Side-chain replacements in a minibinder against dihydroneopterin aldolase

The target was dihydroneopterin aldolase from Bradyrhizobium canariense, represented by this sequence: MVCLKPDSSRLVIFVRELDLPAHVGLYDHEHGHTQPLIFDVEVTLNGAGDEGISSTVDYDKIVRIVQDVLAKGHHLLLETIAKRVCAELFEDHRVKQINVRITKPSALKLARSAGIVWSESR

The starting binder was a 67-residue miniprotein: NPPPPLSAEELARLREAVAEFVEKNLSGSNRDDYELMLDDAEDMSEERQAQYLRALMKIAIKAAAKQ

Modelled complex:
Amino acid sequence: MVCLKPDSSRLVIFVRELDLPAHVGLYDHEHGHTQPLIFDVEVTLNGAGDEGISSTVDYDKIVRIVQDVLAKGHHLLLETIAKRVCAELFEDHRVKQINVRITKPSALKLARSAGIVWSESR
Amino acid sequence: NPPPPLSAEELARLREAVAEFVEKNLSGSNRDDYELMLDDAEDMSEERQAQYLRALMKIAIKAAAKQ
Repeated sequence: MVCLKPDSSRLVIFVRELDLPAHVGLYDHEHGHTQPLIFDVEVTLNGAGDEGISSTVDYDKIVRIVQDVLAKGHHLLLETIAKRVCAELFEDHRVKQINVRITKPSALKLARSAGIVWSESR
Repeated sequence: NPPPPLSAEELARLREAVAEFVEKNLSGSNRDDYELMLDDAEDMSEERQAQYLRALMKIAIKAAAKQ
């Protein structure tokens, strides 16, 4: 009989298509006003623990963290926003992996959108 | 419309100017954040570093004024 691992379960919490105004960009014409950024965030937790109910509250926390990061002033790069979001989310010791997609819908005239995907593990 | 490229020596001086401004004029978590942003420049091409460092100085000056 194969011995089952006690912590084989995992939980992914996600928020998709979070549309928020942001002060972002390198170019002079991007300063002094906001533009929309679209976030898709996935957070992978080690095991479910005994806090299944607590885990359902965590997607509201994801939204608040993104809002708080965007409120810290003008961000030059999408990567900086993603790294700061990851740093805040990793304060929960259960977080194992984070995937952040940030889409800038007005970045290119010949494409519907452009953006980055940032992934971190620990 | 992009500014002319900086020499490697000019780029080093710009980086040092930004680092010095951040150390002298920002405090607490603001200074920590800007020091990390300054470190991010090291992985960029020289042309992108120049653009990034000029923009970083601009927002650092604004951040210092708000403290």

The site comprised target loop residues L26, Y27, H31 and G73 to L77, with D28, K72, T80, K83 and R84 in helices. From binder helix 2, D33 and D40 formed salt bridges with R84 and K83, and M37 lay against T80. From helix 3, Q51, Y52, A55, L56 and I59 covered a patch around target L26 and L76, and K58 paired with D28. All structures and all gains or losses in binding were computed, and none was checked by experiment. Each design was built on, and compared with, the baseline, the best sequence up to that point.

The first design combined R48K and A55K, and predicted binding was reduced. In binder helix 3, R48 had only grazed target L26 and L77, while A55 sat against L76. The variant could not be placed reliably on the target. A long, charged lysine may fit poorly where a methyl group met a leucine, although the two replacements were not separated.

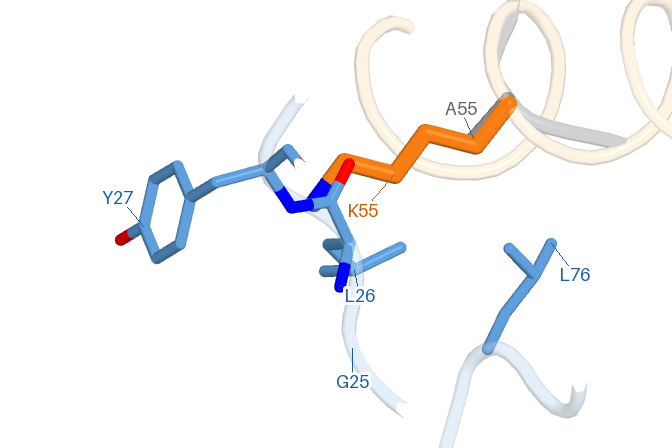
A55K laid onto the earlier pose near target L26, Y27 and L76, with the old side chain gray, the new one orange and target residues blue. Throughout, dashed lines are the polar contacts of just the one model drawn; the discussion ignores those that don't recur across predictions.

With R48M and Y52L, computed binding went down. The ring of binder Y52 had spanned target L26, L76 and L77, a reach that leucine might lack. The modelled pose was again uncertain, and because both designs had altered R48, its loss could also have contributed.

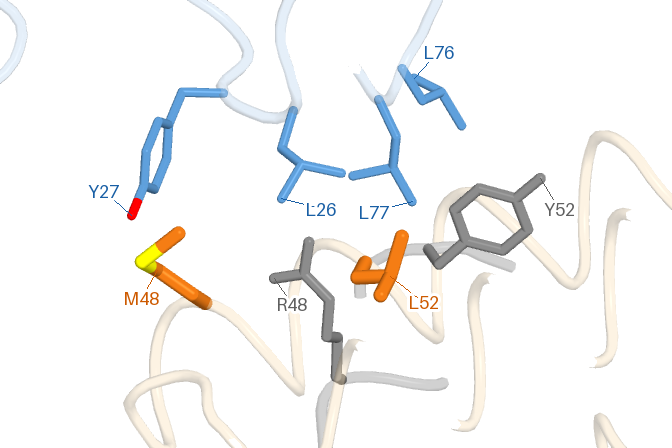
Y52L and R48M beside target L26, Y27, L76 and L77.

D33Y with Q51W left predicted binding essentially unchanged. Binder Y33 gave up the salt bridge to target R84, but hydrogen-bonded to H75 and rested against H75, T80 and R84. W51 reached Y27 as well as L26. The added aromatic contact may merely have offset the lost charge pair, and the starting sequence remained the baseline.

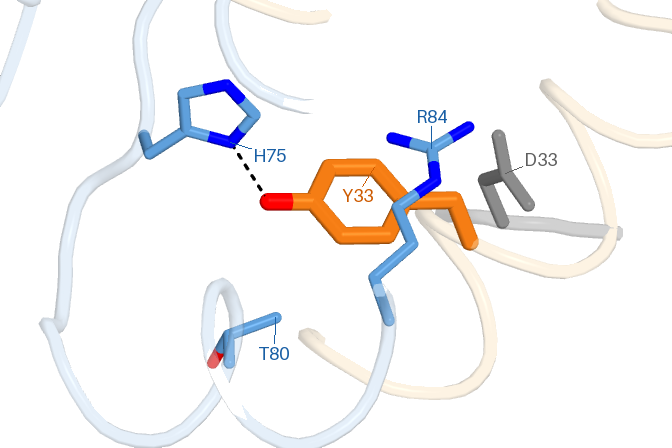
D33Y with target H75, T80 and R84.

Predicted affinity rose sharply with M37Q and D40E, and this design became the baseline. Where binder M37 had simply touched target T80, Q37 hydrogen-bonded to the backbone of H74 and L76. An amide can both donate and accept hydrogen bonds, which plausibly suited this exposed main chain. E40 kept the salt bridge to K83, while binder D33 gained contact with K72 and I59 with H31. The gain belonged to the pair.

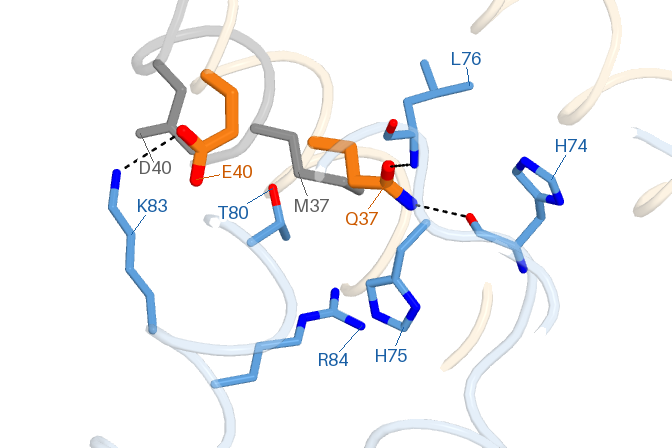
M37Q and D40E with target H74, H75, L76, T80, K83 and R84.

The design carrying R15L and E40A ranked much lower. Binder position 15, in helix 1, made no persistent contact with the target as either residue. Alanine at 40 lost the salt bridge to K83, and the bond from binder Q37 to H74 disappeared too. Removing the acid was the likelier cause, though an effect of R15L on the binder's fold could not be excluded.

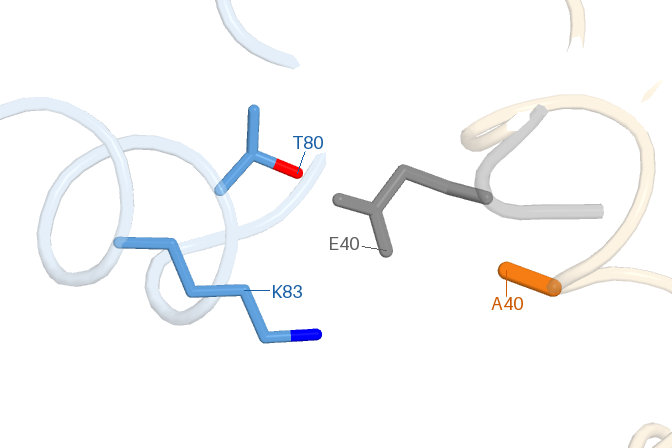
E40A opposite target T80 and K83.

D32N and D33E greatly improved predicted binding and were carried forward. Binder position 32 stayed clear of the target, but the longer E33 kept its salt bridge to R84 and added a hydrogen bond to H75. Binder N30 and Y34 formed bonds to the backbone of K72 and H74, respectively, and E40 left K83 for T80 and R84. Glutamate's extra reach may have seated helix 2 more closely, although removing the charge at 32 could also have helped.

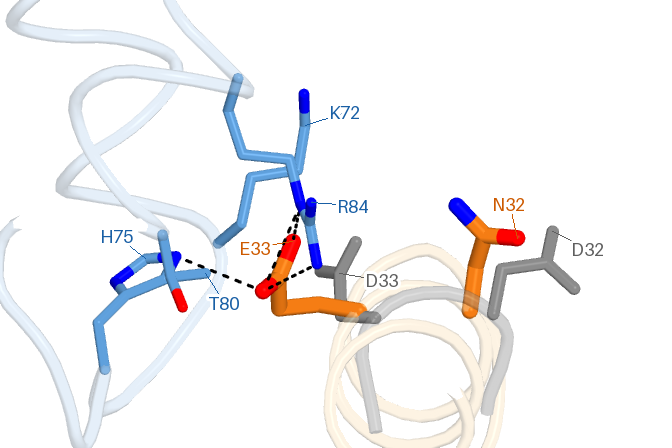
D33E and D32N near target K72, H75, T80 and R84.

After Q37L and R48I, computed binding went down steeply. Leucine has no polar side-chain atoms to bond with the backbone of target H74 and L76, and binder L37 only brushed T80 and R84. Neighbouring bonds from binder N30 and E33 were lost as well. Since R48 had made little contact and I48 made none that lasted, the missing amide was the more likely explanation.

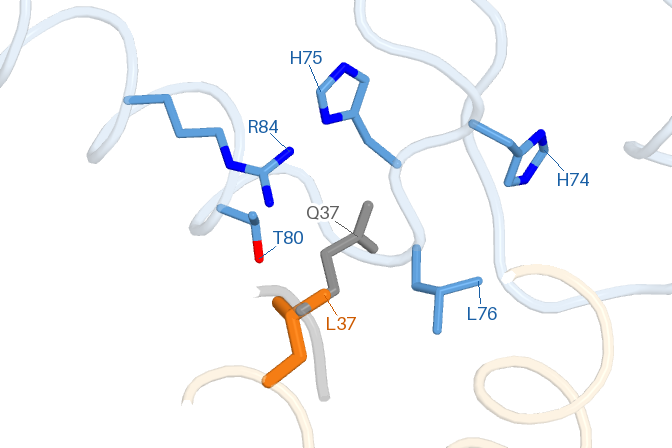
Q37L with target H74, H75, L76, T80 and R84.

E40Y together with I59L made the binder much less likely to bind, by the model. Y40 lay across target T80, K83 and R84, but without glutamate's hydrogen bond to T80 or salt bridge to R84, and binder N30 and E33 again lost hydrogen bonds. L59 met the same H31, H74 and L76 as isoleucine had. This pointed toward position 40, without ruling out an effect of leucine's different shape.

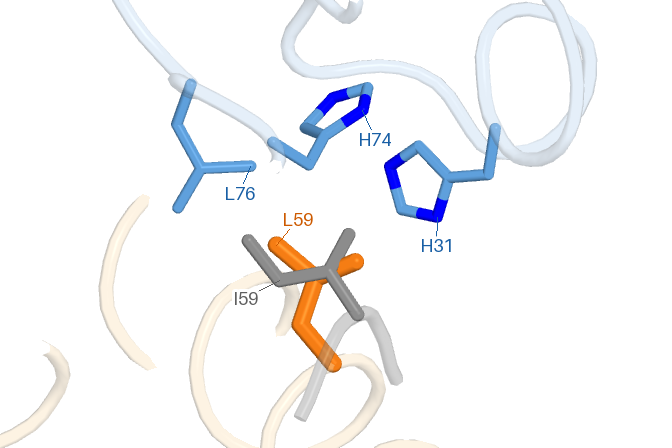
I59L against target H31, H74 and L76.

Predicted affinity fell a long way with Y34I and E40R, and no dependable pose emerged. Isoleucine lacked the hydroxyl with which binder Y34 could bond to the H74 backbone. Arginine would have put a positive charge beside target K83 and R84, so repulsion was a reasonable but unconfirmed explanation.

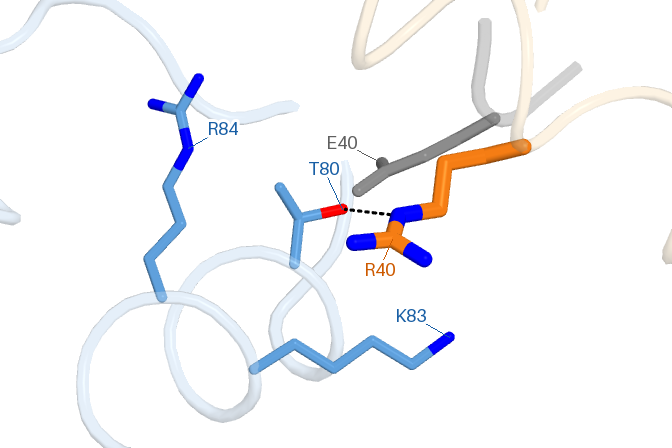
E40R near target T80, K83 and R84.

The pairing of Y34N and Q51F ranked far below the baseline. The short N34 lost the bond to target H74, and binder E33 lost close contact with H75 and R84. F51 touched both L26 and Y27, as tryptophan had, so the visible losses lay in helix 2 and may have followed from shortening residue 34.

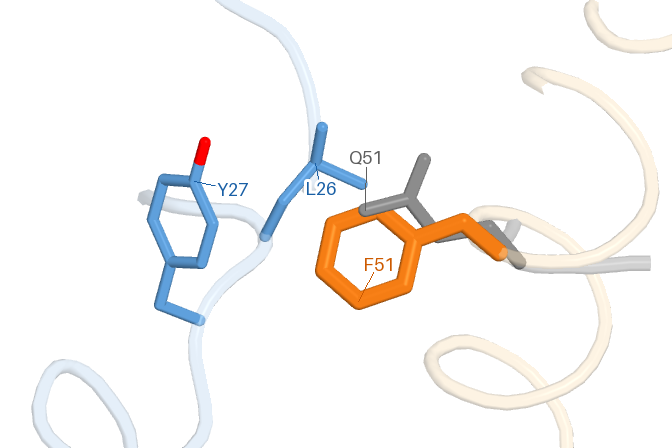
Q51F beside target L26 and Y27.

Q37R and E40D markedly reduced predicted binding. Binder R37 retained a bond to the H74 backbone, but lost the one to L76 and brought its positive charge close to target R84. The shorter D40 paired with K83 in place of T80 and R84. Either charge repulsion or lost reach could have contributed.

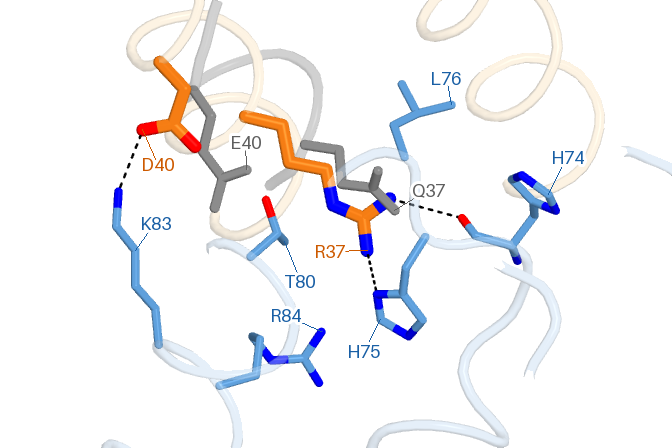
Q37R and E40D with target H74, H75, L76, T80, K83 and R84.

With E33H and I59V, computed binding went up, and the design replaced the baseline. Binder H33 gave up the salt bridge but hydrogen-bonded to R84 and the H74 backbone, with its ring against K72, G73 and H75. Imidazole, being both flat and polar, appeared to suit this loop. The smaller V59 still met H31, H74 and L76, and binder A55 gained contact with L26. Neither replacement was tested alone.

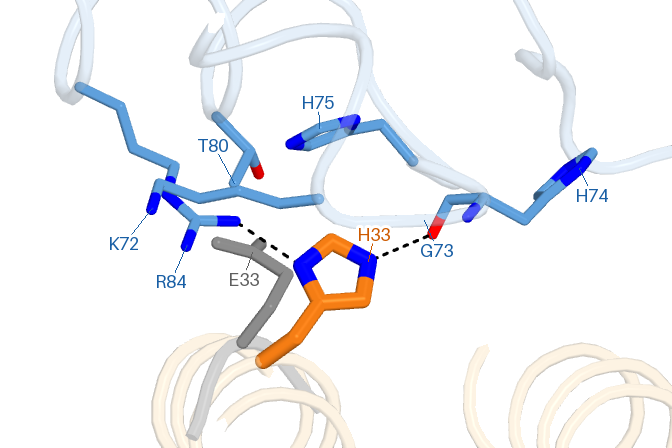
E33H with target K72, G73, H74, H75, T80 and R84.

L36E and L56Y lowered predicted affinity. Binder L36 had scarcely reached target R84, whereas E36 formed a salt bridge with it. Y56 still lay on L76, but binder A55 lost its contact there and E40 lost close contact with T80. The larger ring may have crowded the leucine patch, and the new salt bridge did not secure a net gain.

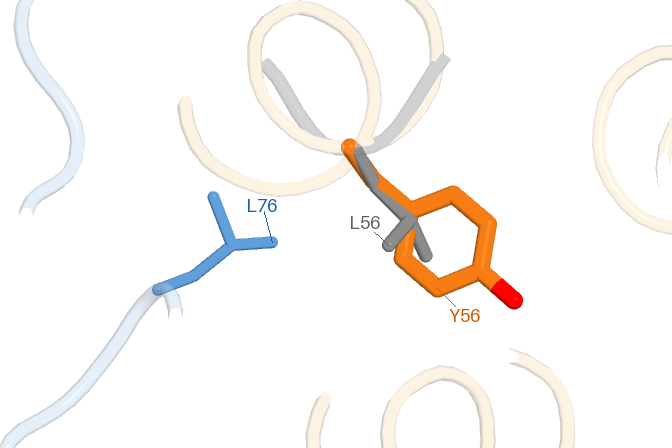
L56Y against target L76.

H33Q with Q51W ranked much lower. Binder Q33 bonded to the backbone of K72 and H74, but lost histidine's contact with G73 and its bond to R84, and E40 shifted from T80 to K83. W51 again touched L26 and Y27. Because Q51W had earlier been part of a neutral pair, the loss of histidine seemed the likelier cause, although that baseline had been different.

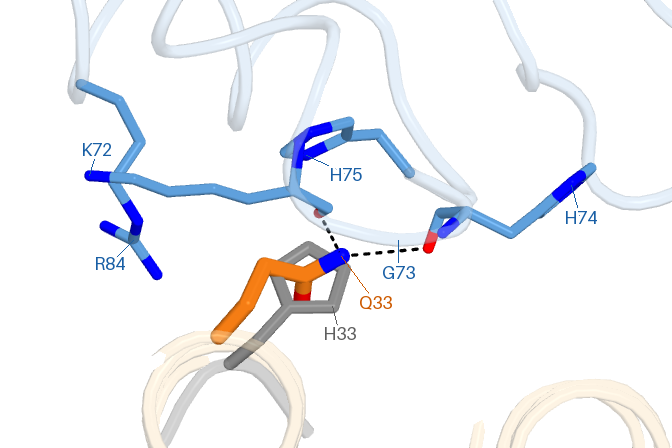
H33Q with target K72, G73, H74, H75 and R84.

Computed binding dropped heavily on introducing Q37H and E40D. Binder H37 made only glancing contact with H74, H75 and T80, without glutamine's backbone bonds, and D40 paired with R84 but left T80. The rigid ring and the shorter acid apparently could not reproduce the earlier hydrogen-bond geometry.

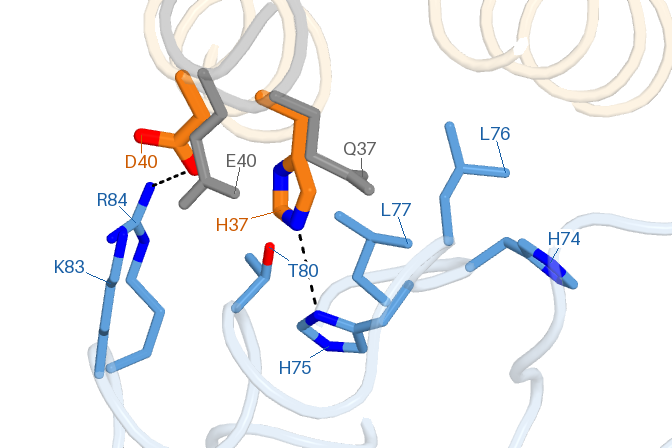
Q37H and E40D with target H74, H75, L76, L77, T80, K83 and R84.

Y34L and L36Y made little difference to predicted binding and were not kept. Binder L34 lost the bond to H74, while Y36 settled against T80 and R84, perhaps in compensation. Binder V59 and K62 lost contact with H31. The bond from Y34 was therefore dispensable in this setting, and its loss need not have explained the earlier declines.

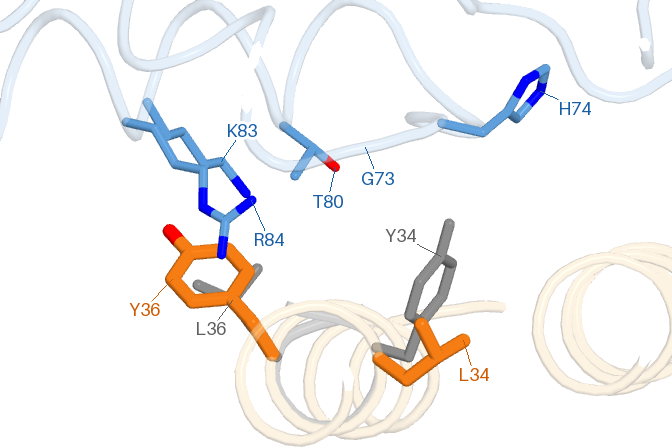
L36Y and Y34L near target G73, H74, T80, K83 and R84.

The best design overall came from the E33H and I59V step and differed from the start by D32N, D33H, M37Q, D40E and I59V. It ranked far above the starting binder, with a confidently modelled interface, and had this sequence: NPPPPLSAEELARLREAVAEFVEKNLSGSNRNHYELQLDEAEDMSEERQAQYLRALMKVAIKAAAKQ

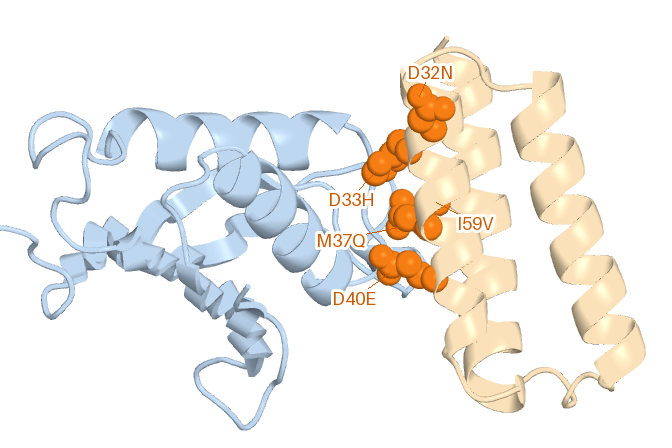
The whole final complex, with the target pale blue, the binder pale orange and side chains that differ from the start as orange spheres.

Bearing in mind that replacements were always made in pairs, the predictions favored a binder whose helix 2 hydrogen-bonds to the target loop around H74. Position 37 did best as glutamine, bonding to the backbone of H74 and L76, and designs with leucine, arginine or histidine there ranked much lower. Position 33 favored histidine, with glutamate also serving well, each touching H75 and engaging R84. Position 40 favored glutamate reaching T80, over shorter, aromatic or positive side chains. Tyrosine at 34 added a backbone bond, though leucine was tolerated alongside Y36.

On helix 3, the predictions favored keeping Y52, a small A55, L56 and a β-branched residue at 59 over the patch around target L76, with K58 paired to D28. Aromatic residues at 51 brought no evident benefit. The changes to avoid, on this evidence, were added bulk or charge against L76, positive charge near R84, and salt bridges gained at the expense of hydrogen bonds to the loop and T80.